The binder, a nanobody, covered a surface of strands and adjoining loops on an SH3b domain-containing protein from Actinomycetes. All structures and binding effects described here were predicted from modelled interfaces, and none was measured.

Target sequence: MILGGAFLTAPAASAASLPSACNLIVTQTKEASTSVNLRSGPGTSYTSLGILATGVDFTEYCTKDYAWSYGKVTSGANKGKTGWVKYSLLNPVES

Starting nanobody: QVQLQESGGGLVQAGSSLRLACAATGSFFSIYPMGWYRQAPGKQRGMVAIISRGGSTGYADSVKGRFTISRDNAKNTVYLQMNSLKPEDTATYYCHAQELLSGGVVPRARHYWGQGTQVTVSS

Predicted complex (target, then binder):
């Protein structure tokens, strides 16, 4: 009985747990370039879950059309919350 | 490993156009997202435009309809066509490339920046 080849060798959990609105899956660390809303959905009409101060860290999991980033806040007052931030208001973390 | 060189900046009057170019060394850069950021004195760096290898684009709200990003993957070059320039577009413009590194559950990306090219728009 062959047991070793029956399961996936790579984690797929991030893709399976991501909002259907995402159409580009890219995981990376970013930071807020200005004071920016964390929103419940990908648009300015969605409820704000909090405001991220300039420089707050955000792990981006995926995006919608380079317009909205979905991810998790990793610093500051909203640490641990997940939600959507306008893509253009996030800077890549300096190397 | 990777170098980015911007060109095309200058001093122009409001309403003018400029075209920036960013040449990348390295054959693998044709597979990376590339883009433009800008920074005016005393302000945070901010995104202007981004383009994927496949041609999907994103823009800051302040430049939509005026700026167009494009890429020539054979030349590893990205362009920013800037039309209807305004004094508030005055900034140093930086080319950016993003290298996504495979492996693990921890996100890993390497970022490359050019030295910048100055764009000054007088009224």
């Amino acid at each position: 009985m062959i047991l070793g080849g029956a399961f996936l060798t790579a984690p797929a959990a991030s893709a399976a747990s991501l909002p259907s609105a995402c159409n580009l899956i890219v995981t990376q660390t970013k930071e807020a370039s200005t004071s920016v809303n964390l929103r419940s959905g990908p648009g300015t009409s969605y409820t704000s879950l909090g405001i991220l101060a300039t420089g707050v860290d955000f792990t981006e999991y995926c995006t919608k059309d380079y317009a909205w980033s979905y991810g998790k806040v990793t610093s500051g007052a909203n640490k641990g919350k997940t939600g959507w931030v306008k893509y253009s208001l996030l800077n890549p973390v300096e190397s | 490993q990777v170098q980015l060189q911007e060109s095309g900046g200058g001093l122009v009057q409001a309403g003018s156009s400029l075209r920036l170019a960013c040449a990348a060394t390295g054959s693998f850069f044709s597979i990376y997202p590339m883009g433009w950021y800008r920074q005016a004195p005393g302000k945070q760096r901010g995104m202007v435009a981004i383009i994927s290898r496949g041609g999907s684009t994103g823009y800051a709200d302040s430049v939509k309809g005026r700026f167009t990003i494009s890429r020539d993957n054979a030349k590893n070059t990205v362009y920013l066509q800037m039309n209807s320039l305004k004094p508030e577009d005055t900034a140093t413009y930086y080319c950016h490339a993003q290298e996504l590194l495979s492996g693990g559950v921890v996100p890993r990306a390497r970022h490359y920046w050019g030295q910048g090219t100055q764009v000054t728009v007088s009224s």

Numbering runs sequentially along each chain rather than by an antibody scheme, and residues belong to the binder unless assigned to the target. At the start, Met47 of the framework and Ile50 and Ser52 of CDR2 covered the target's Tyr66, Tyr87 and Ser88, while Asp61 formed a salt bridge with target Lys86. Tyr37, His96, His111 and Trp113 surrounded target Pro92, and CDR3 reached target Val26 and Gln28. Each mutant was made from the baseline, meaning the best design up to that point.

## Mutant 1: positions 58 and 111

Against the starting baseline, Gly58 to Asp in CDR2 with His111 to Tyr in CDR3 sharply lowered predicted affinity. Gly58 had grazed target Tyr66 and His111 had rested on target Pro92, but the mutant could not be placed reliably. Either larger side chain may have crowded the interface. Both were dropped.

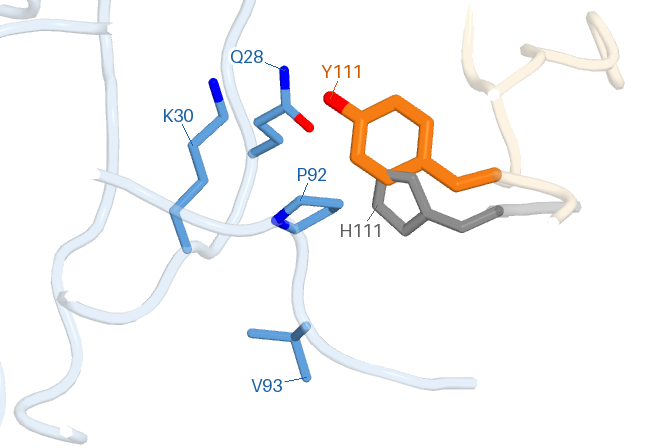
His111 to Tyr, overlaid on the earlier pose near target Gln28 and Pro92, with the old side chain gray, the new one orange and target residues blue. Throughout, dashed lines are the polar contacts of just the one model drawn; the discussion ignores those that don't recur across predictions.

## Mutant 2: positions 98, 105 and 111

Per the model, binding after Gln98 to Glu, Val105 to Pro and His111 to Asn, all in CDR3, moved neither up nor down. Glu98 preserved the hydrogen bond to target Gln28, and Asn111 added another while staying against target Pro92. Position 105 remained peripheral. The extra bond brought no net gain in this combination, and the baseline stood.

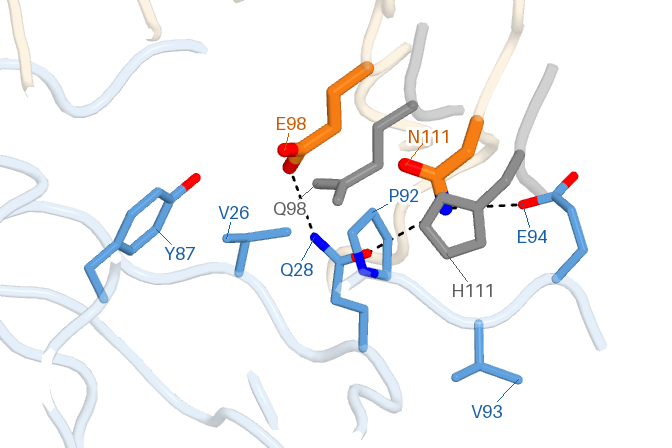
His111 to Asn and Gln98 to Glu near target Gln28 and Pro92.

## Mutant 3: positions 56 and 106

With Ser56 to Ala in CDR2 and Val106 to Ile in CDR3, the predicted hold on the target was firmer than the baseline's. Ala56 only brushed target Tyr66, as serine had, and Ile106 just reached target Ala10, where valine had lacked a stable partner. Such faint contacts did not explain the gain. Both mutations were carried forward.

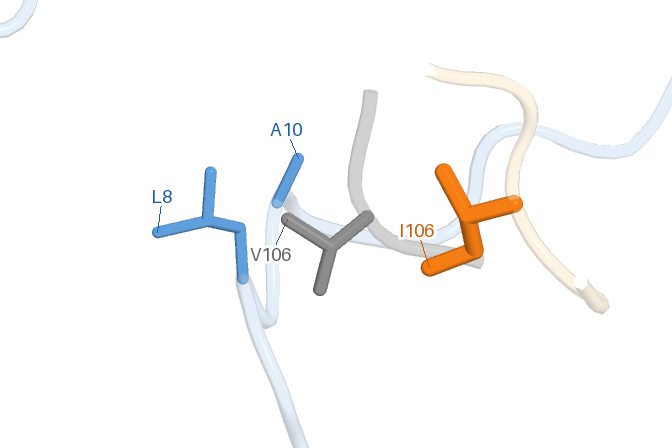
Val106 to Ile near target Leu8 and Ala10, with the old binder overlaid on the new pose.

## Mutant 4: positions 52, 59 and 109

Ser52 to Ile and Tyr59 to Leu in CDR2, with Ala109 to Leu in CDR3, were predicted to bind far more loosely than the baseline. Ser52 and Ala109 had sat against target Tyr66 and Gln28 respectively, and Tyr59 had skimmed target Ser88. No dependable binding mode emerged. Enlarging two small contact residues may have left too little room, and the set was discarded.

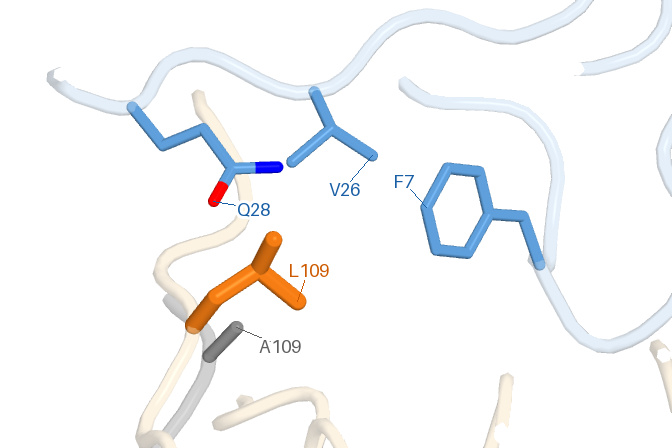
Ala109 to Leu near target Phe7, Val26 and Gln28.

## Mutant 5: positions 96 and 111

Relative to the baseline, His96 to Leu and His111 to Asn in CDR3 raised predicted affinity. Leu96 gave up the contact with target Pro92. Asn111 stayed on that proline, let go of target Glu94 and hydrogen-bonded to target Gln28. Further along the loop, Arg108 settled against target Thr27, and Ala109 formed a backbone-to-backbone hydrogen bond with it. Replacing both histidines may have let CDR3 lie closer to this strand. The pair entered the baseline.

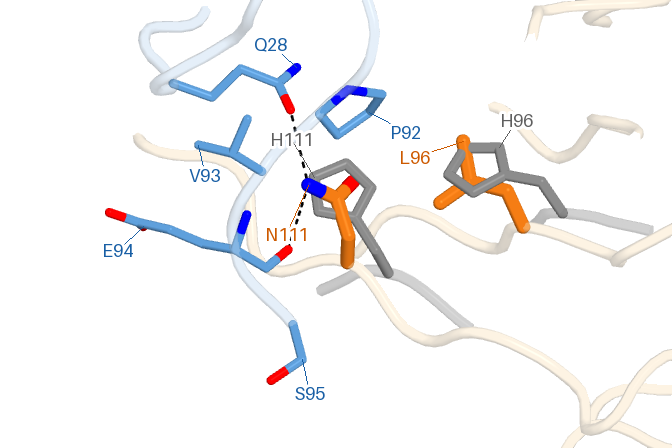
His111 to Asn and His96 to Leu near target Gln28, Pro92 and Glu94.

## Mutant 6: position 106

Modelled binding after the reversion Ile106 to Val stayed about level with the baseline. Isoleucine had lain against target Pro11 and Thr27, and valine lay against target Ile25 and Thr27. Either branched hydrophobic residue apparently served here. Ile106 was retained.

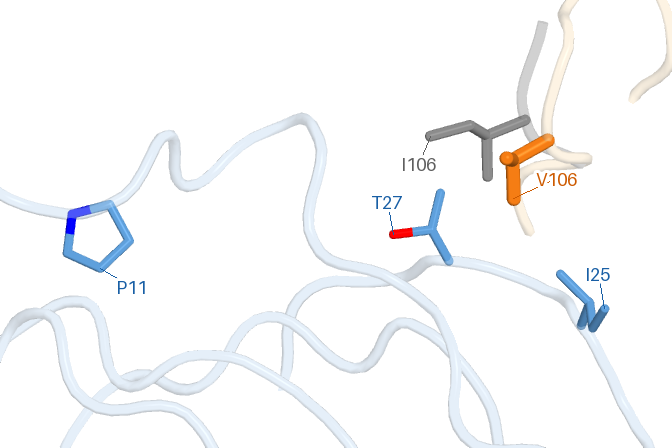
Ile106 to Val near target Pro11, Ile25 and Thr27.

## Mutant 7: positions 56, 100 and 111

With Ala56 to Tyr, Leu100 to Tyr and Asn111 to Asp, the computed hold was far looser than the baseline's. The old residues had met target Tyr66 (lightly), Val26, and Gln28 with Pro92, respectively, whereas the mutant found no convincing placement. Two new rings added bulk, and aspartate swapped a hydrogen-bond donor for a negative charge. Any of these could have been responsible, and none was kept.

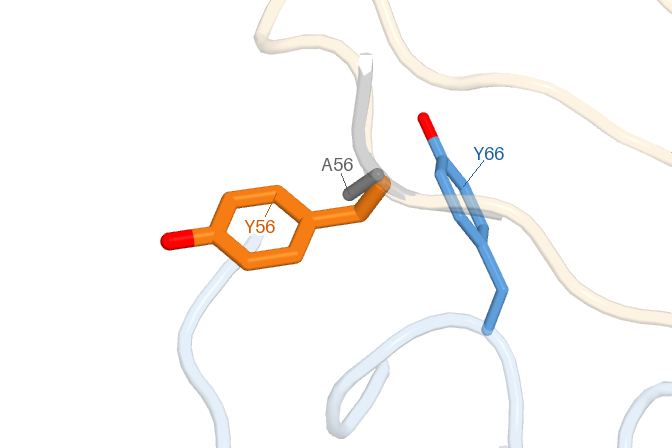
Ala56 to Tyr, overlaid on the earlier pose beside target Tyr66.

## Mutant 8: positions 105 and 111

Val105 to Pro with Asn111 to Ser was probably indistinguishable from the baseline in predicted binding. Pro105 lost valine's contact with target Ala10, and the shorter Ser111 only grazed target Gln28 and Pro92. Ile106 meanwhile picked up target Ser14. The Asn111 hydrogen bond thus looked dispensable, though the baseline was left unchanged.

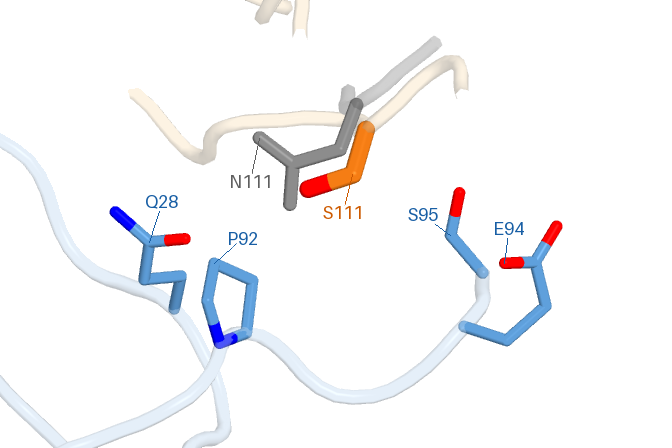
Asn111 to Ser near target Gln28, Pro92 and Glu94.

## Mutant 9: positions 104, 105 and 107

Gly104 to Val, Val105 to Pro and Pro107 to Thr in CDR3 kept predicted affinity near baseline. Neither Val104 nor Pro105 held a lasting contact. Thr107 preserved proline's backbone bond to target Thr27 and added packing on target Val26, while Arg108 left target Thr27 and Asn111 lost its bond to target Gln28. Main-chain pairing may have mattered more than these side chains. None was adopted.

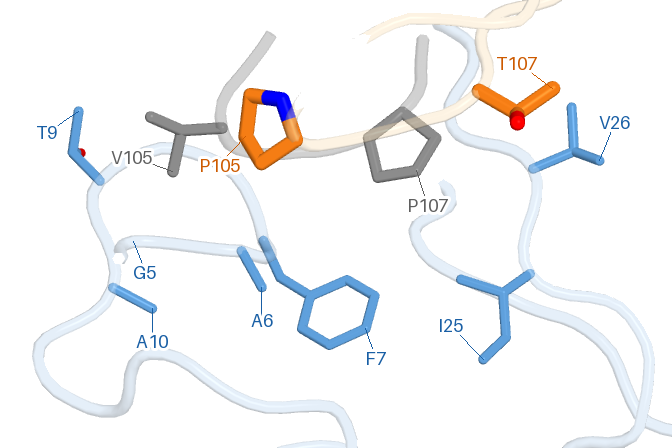
Pro107 to Thr and Val105 to Pro near target Ala10, Ile25 and Val26.

## Mutant 10: position 33

Per the model, binding after Pro33 to Ala in CDR1 moved upward from the baseline. Both residues made only glancing contact with target Tyr66. Elsewhere, Pro107 gained target Ile25 and Asn111 came away from target Pro92. The benefit was presumably indirect, perhaps from releasing proline's constraint on the backbone. Ala33 was carried forward.

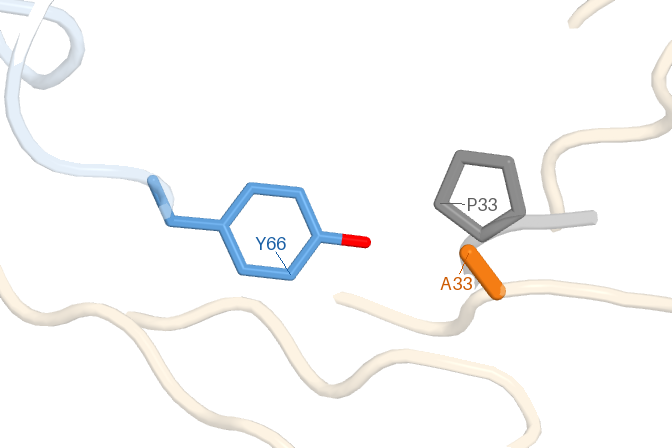
Pro33 to Ala beside target Tyr66.

## Mutant 11: position 106

The Ile106 to Lys mutant had a much looser predicted hold than the baseline. Isoleucine had by now nestled among target Ser14, Leu18, Ile25, Val26 and Thr27. Lysine kept none of these contacts, and Arg108 also lost target Thr27. This largely nonpolar patch probably could not compensate for burying a charge. Ile106 stayed.

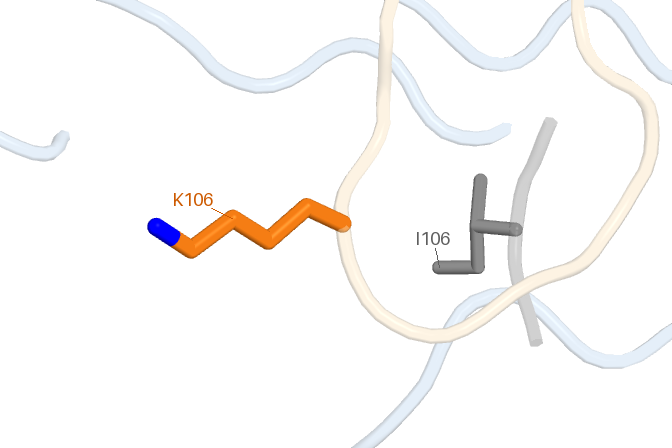
Ile106 to Lys, with the old binder overlaid on the new pose and no target residue close enough to draw.

## Mutant 12: positions 29 and 106

Phe29 to Ser in CDR1 with Ile106 to Tyr was predicted to bind about as tightly as the baseline. Position 29 stayed off the target. Tyr106 covered much of isoleucine's patch, packing against target Ala15, Leu18, Ile25 and Thr27, and hydrogen-bonded to the backbone of target Ser14 and Ala15. Ala56 closed on target Tyr66 and Pro107 gained a bond to target Thr27, but Pro107 and Arg108 each lost packing. The patch seemed to accept an uncharged ring, and the baseline stood.

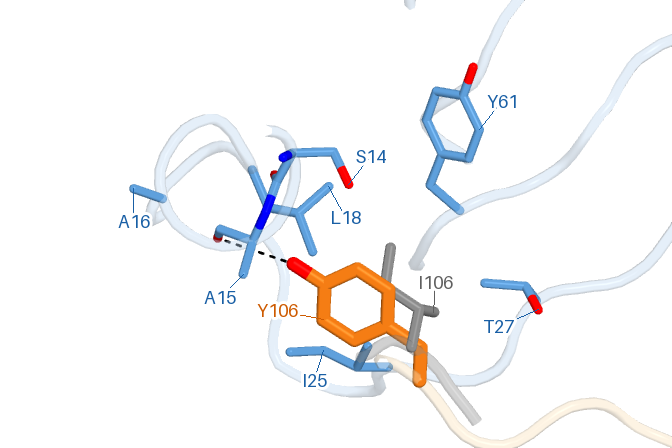
Ile106 to Tyr near target Ser14, Ala15, Leu18, Ile25 and Thr27.

## Mutant 13: positions 50 and 109

Compared with the baseline, Ile50 to Ala with Ala109 to Pro greatly lowered predicted affinity. The smaller Ala50 still met target Tyr66 and Tyr87. Pro109 stayed against target Gln28 but lost the backbone bond to target Thr27, plausibly because proline has no amide hydrogen to donate. The binder shifted, with Gln44 leaving target Thr54 and Ile106 leaving target Ile25 and Val26, although Gln98 regained its bond to target Gln28. Neither mutation was kept.

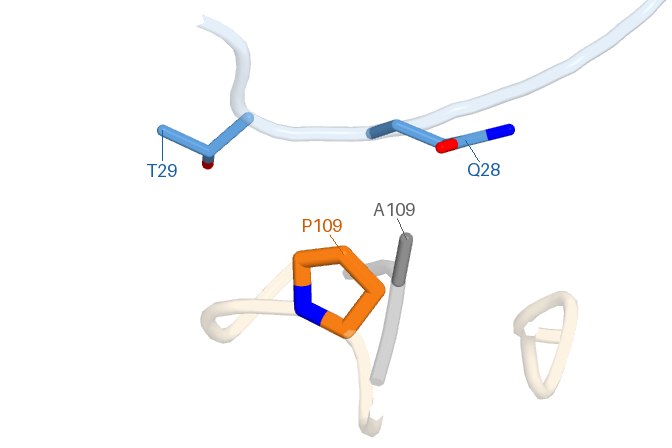
Ala109 to Pro near target Gln28 and Thr29, with the old binder overlaid on the new pose.

## Mutant 14: positions 56, 98 and 102

Modelled binding after Ala56 to Leu, Gln98 to Glu and Ser102 to Arg rose above the baseline. Where alanine had merely brushed target Tyr66, Leu56 packed against target Leu24, Asp65 and Tyr66. Glu98 turned a marginal contact with target Gln28 into a hydrogen bond, and position 102 in CDR3 remained without a partner. Ile106 and Pro107 both lost target Ile25. The new packing and bond may each have helped, but were not tested apart. All three mutations joined the baseline.

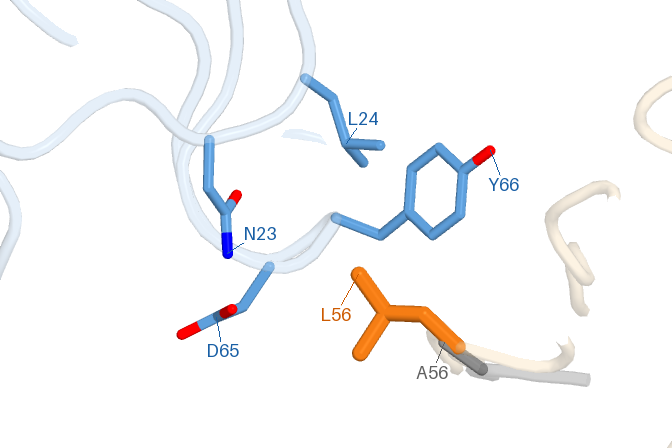
Ala56 to Leu near target Leu24, Asp65 and Tyr66.

## Mutant 15: positions 56 and 58

With Leu56 to Gly and Gly58 to Leu, the predicted hold was far looser than the baseline's, and no reliable pose was found. The swap removed the side chain covering target Leu24, Asp65 and Tyr66, and added one where glycine had skirted target Tyr66. Since small residues had been tolerated at 56, crowding at 58 was a plausible but unproven cause. Both were dropped.

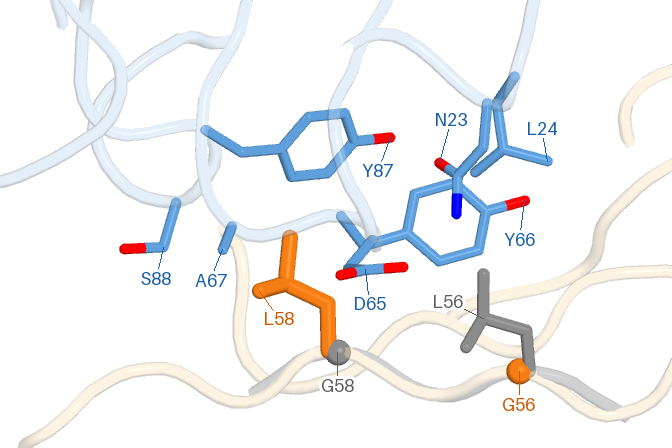
Leu56 to Gly and Gly58 to Leu, overlaid on the earlier pose near target Leu24, Tyr66 and Tyr87.

## Mutant 16: position 50

Ile50 to Glu was predicted to bind more loosely than the baseline. Glu50 stayed against target Tyr66 and Tyr87 and even hydrogen-bonded to the latter, while Ile106 regained target Ile25. One bond probably could not repay the cost of moving a carboxylate from water onto two aromatic rings. Ile50 was retained.

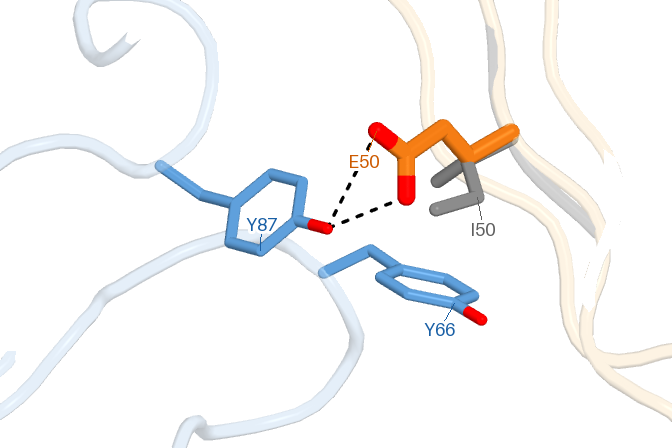
Ile50 to Glu beside target Tyr66 and Tyr87.

## The resulting design

Mutant 14 was the overall best, with a confidently modelled interface and far stronger predicted binding than the start. It carried Pro33 to Ala, Ser56 to Leu, His96 to Leu, Gln98 to Glu, Ser102 to Arg, Val106 to Ile and His111 to Asn.

Final nanobody: QVQLQESGGGLVQAGSSLRLACAATGSFFSIYAMGWYRQAPGKQRGMVAIISRGGLTGYADSVKGRFTISRDNAKNTVYLQMNSLKPEDTATYYCLAEELLRGGVIPRARNYWGQGTQVTVSS

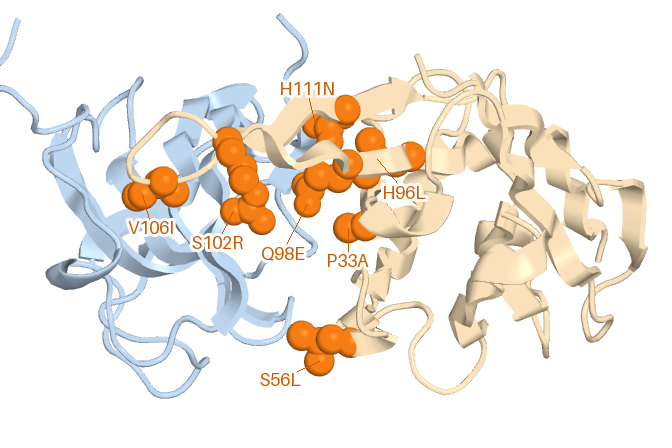
The final complex, with the target pale blue, the binder pale orange and side chains that differ from the start as orange spheres.

## What the target wants

The predictions favored nonpolar cover around target Tyr66 and Tyr87, supplied by Met47, Ile50 and Leu56, with Ser52 and Gly58 left small and alanine preferred to proline at 33. Along target Val26 to Gln28, they favored a CDR3 that paired through the backbone at 107 and 109 and placed Val, Ile or Tyr at 106. Glu98 and a compact, neutral residue at 111 suited target Gln28. The unmutated framework supplied Tyr37 and Trp113 on target Pro92, the Arg45 backbone bond to target Asn91 and the Asp61 salt bridge to target Lys86.

The clearest things to avoid, each predicted to weaken binding on its own, were lysine at 106 and glutamate at 50, both charges on largely nonpolar surfaces. Any side chain at 58, leucine or proline at 109, and tyrosine or aspartate at 111 were also suspect, though these were only tested alongside other mutations.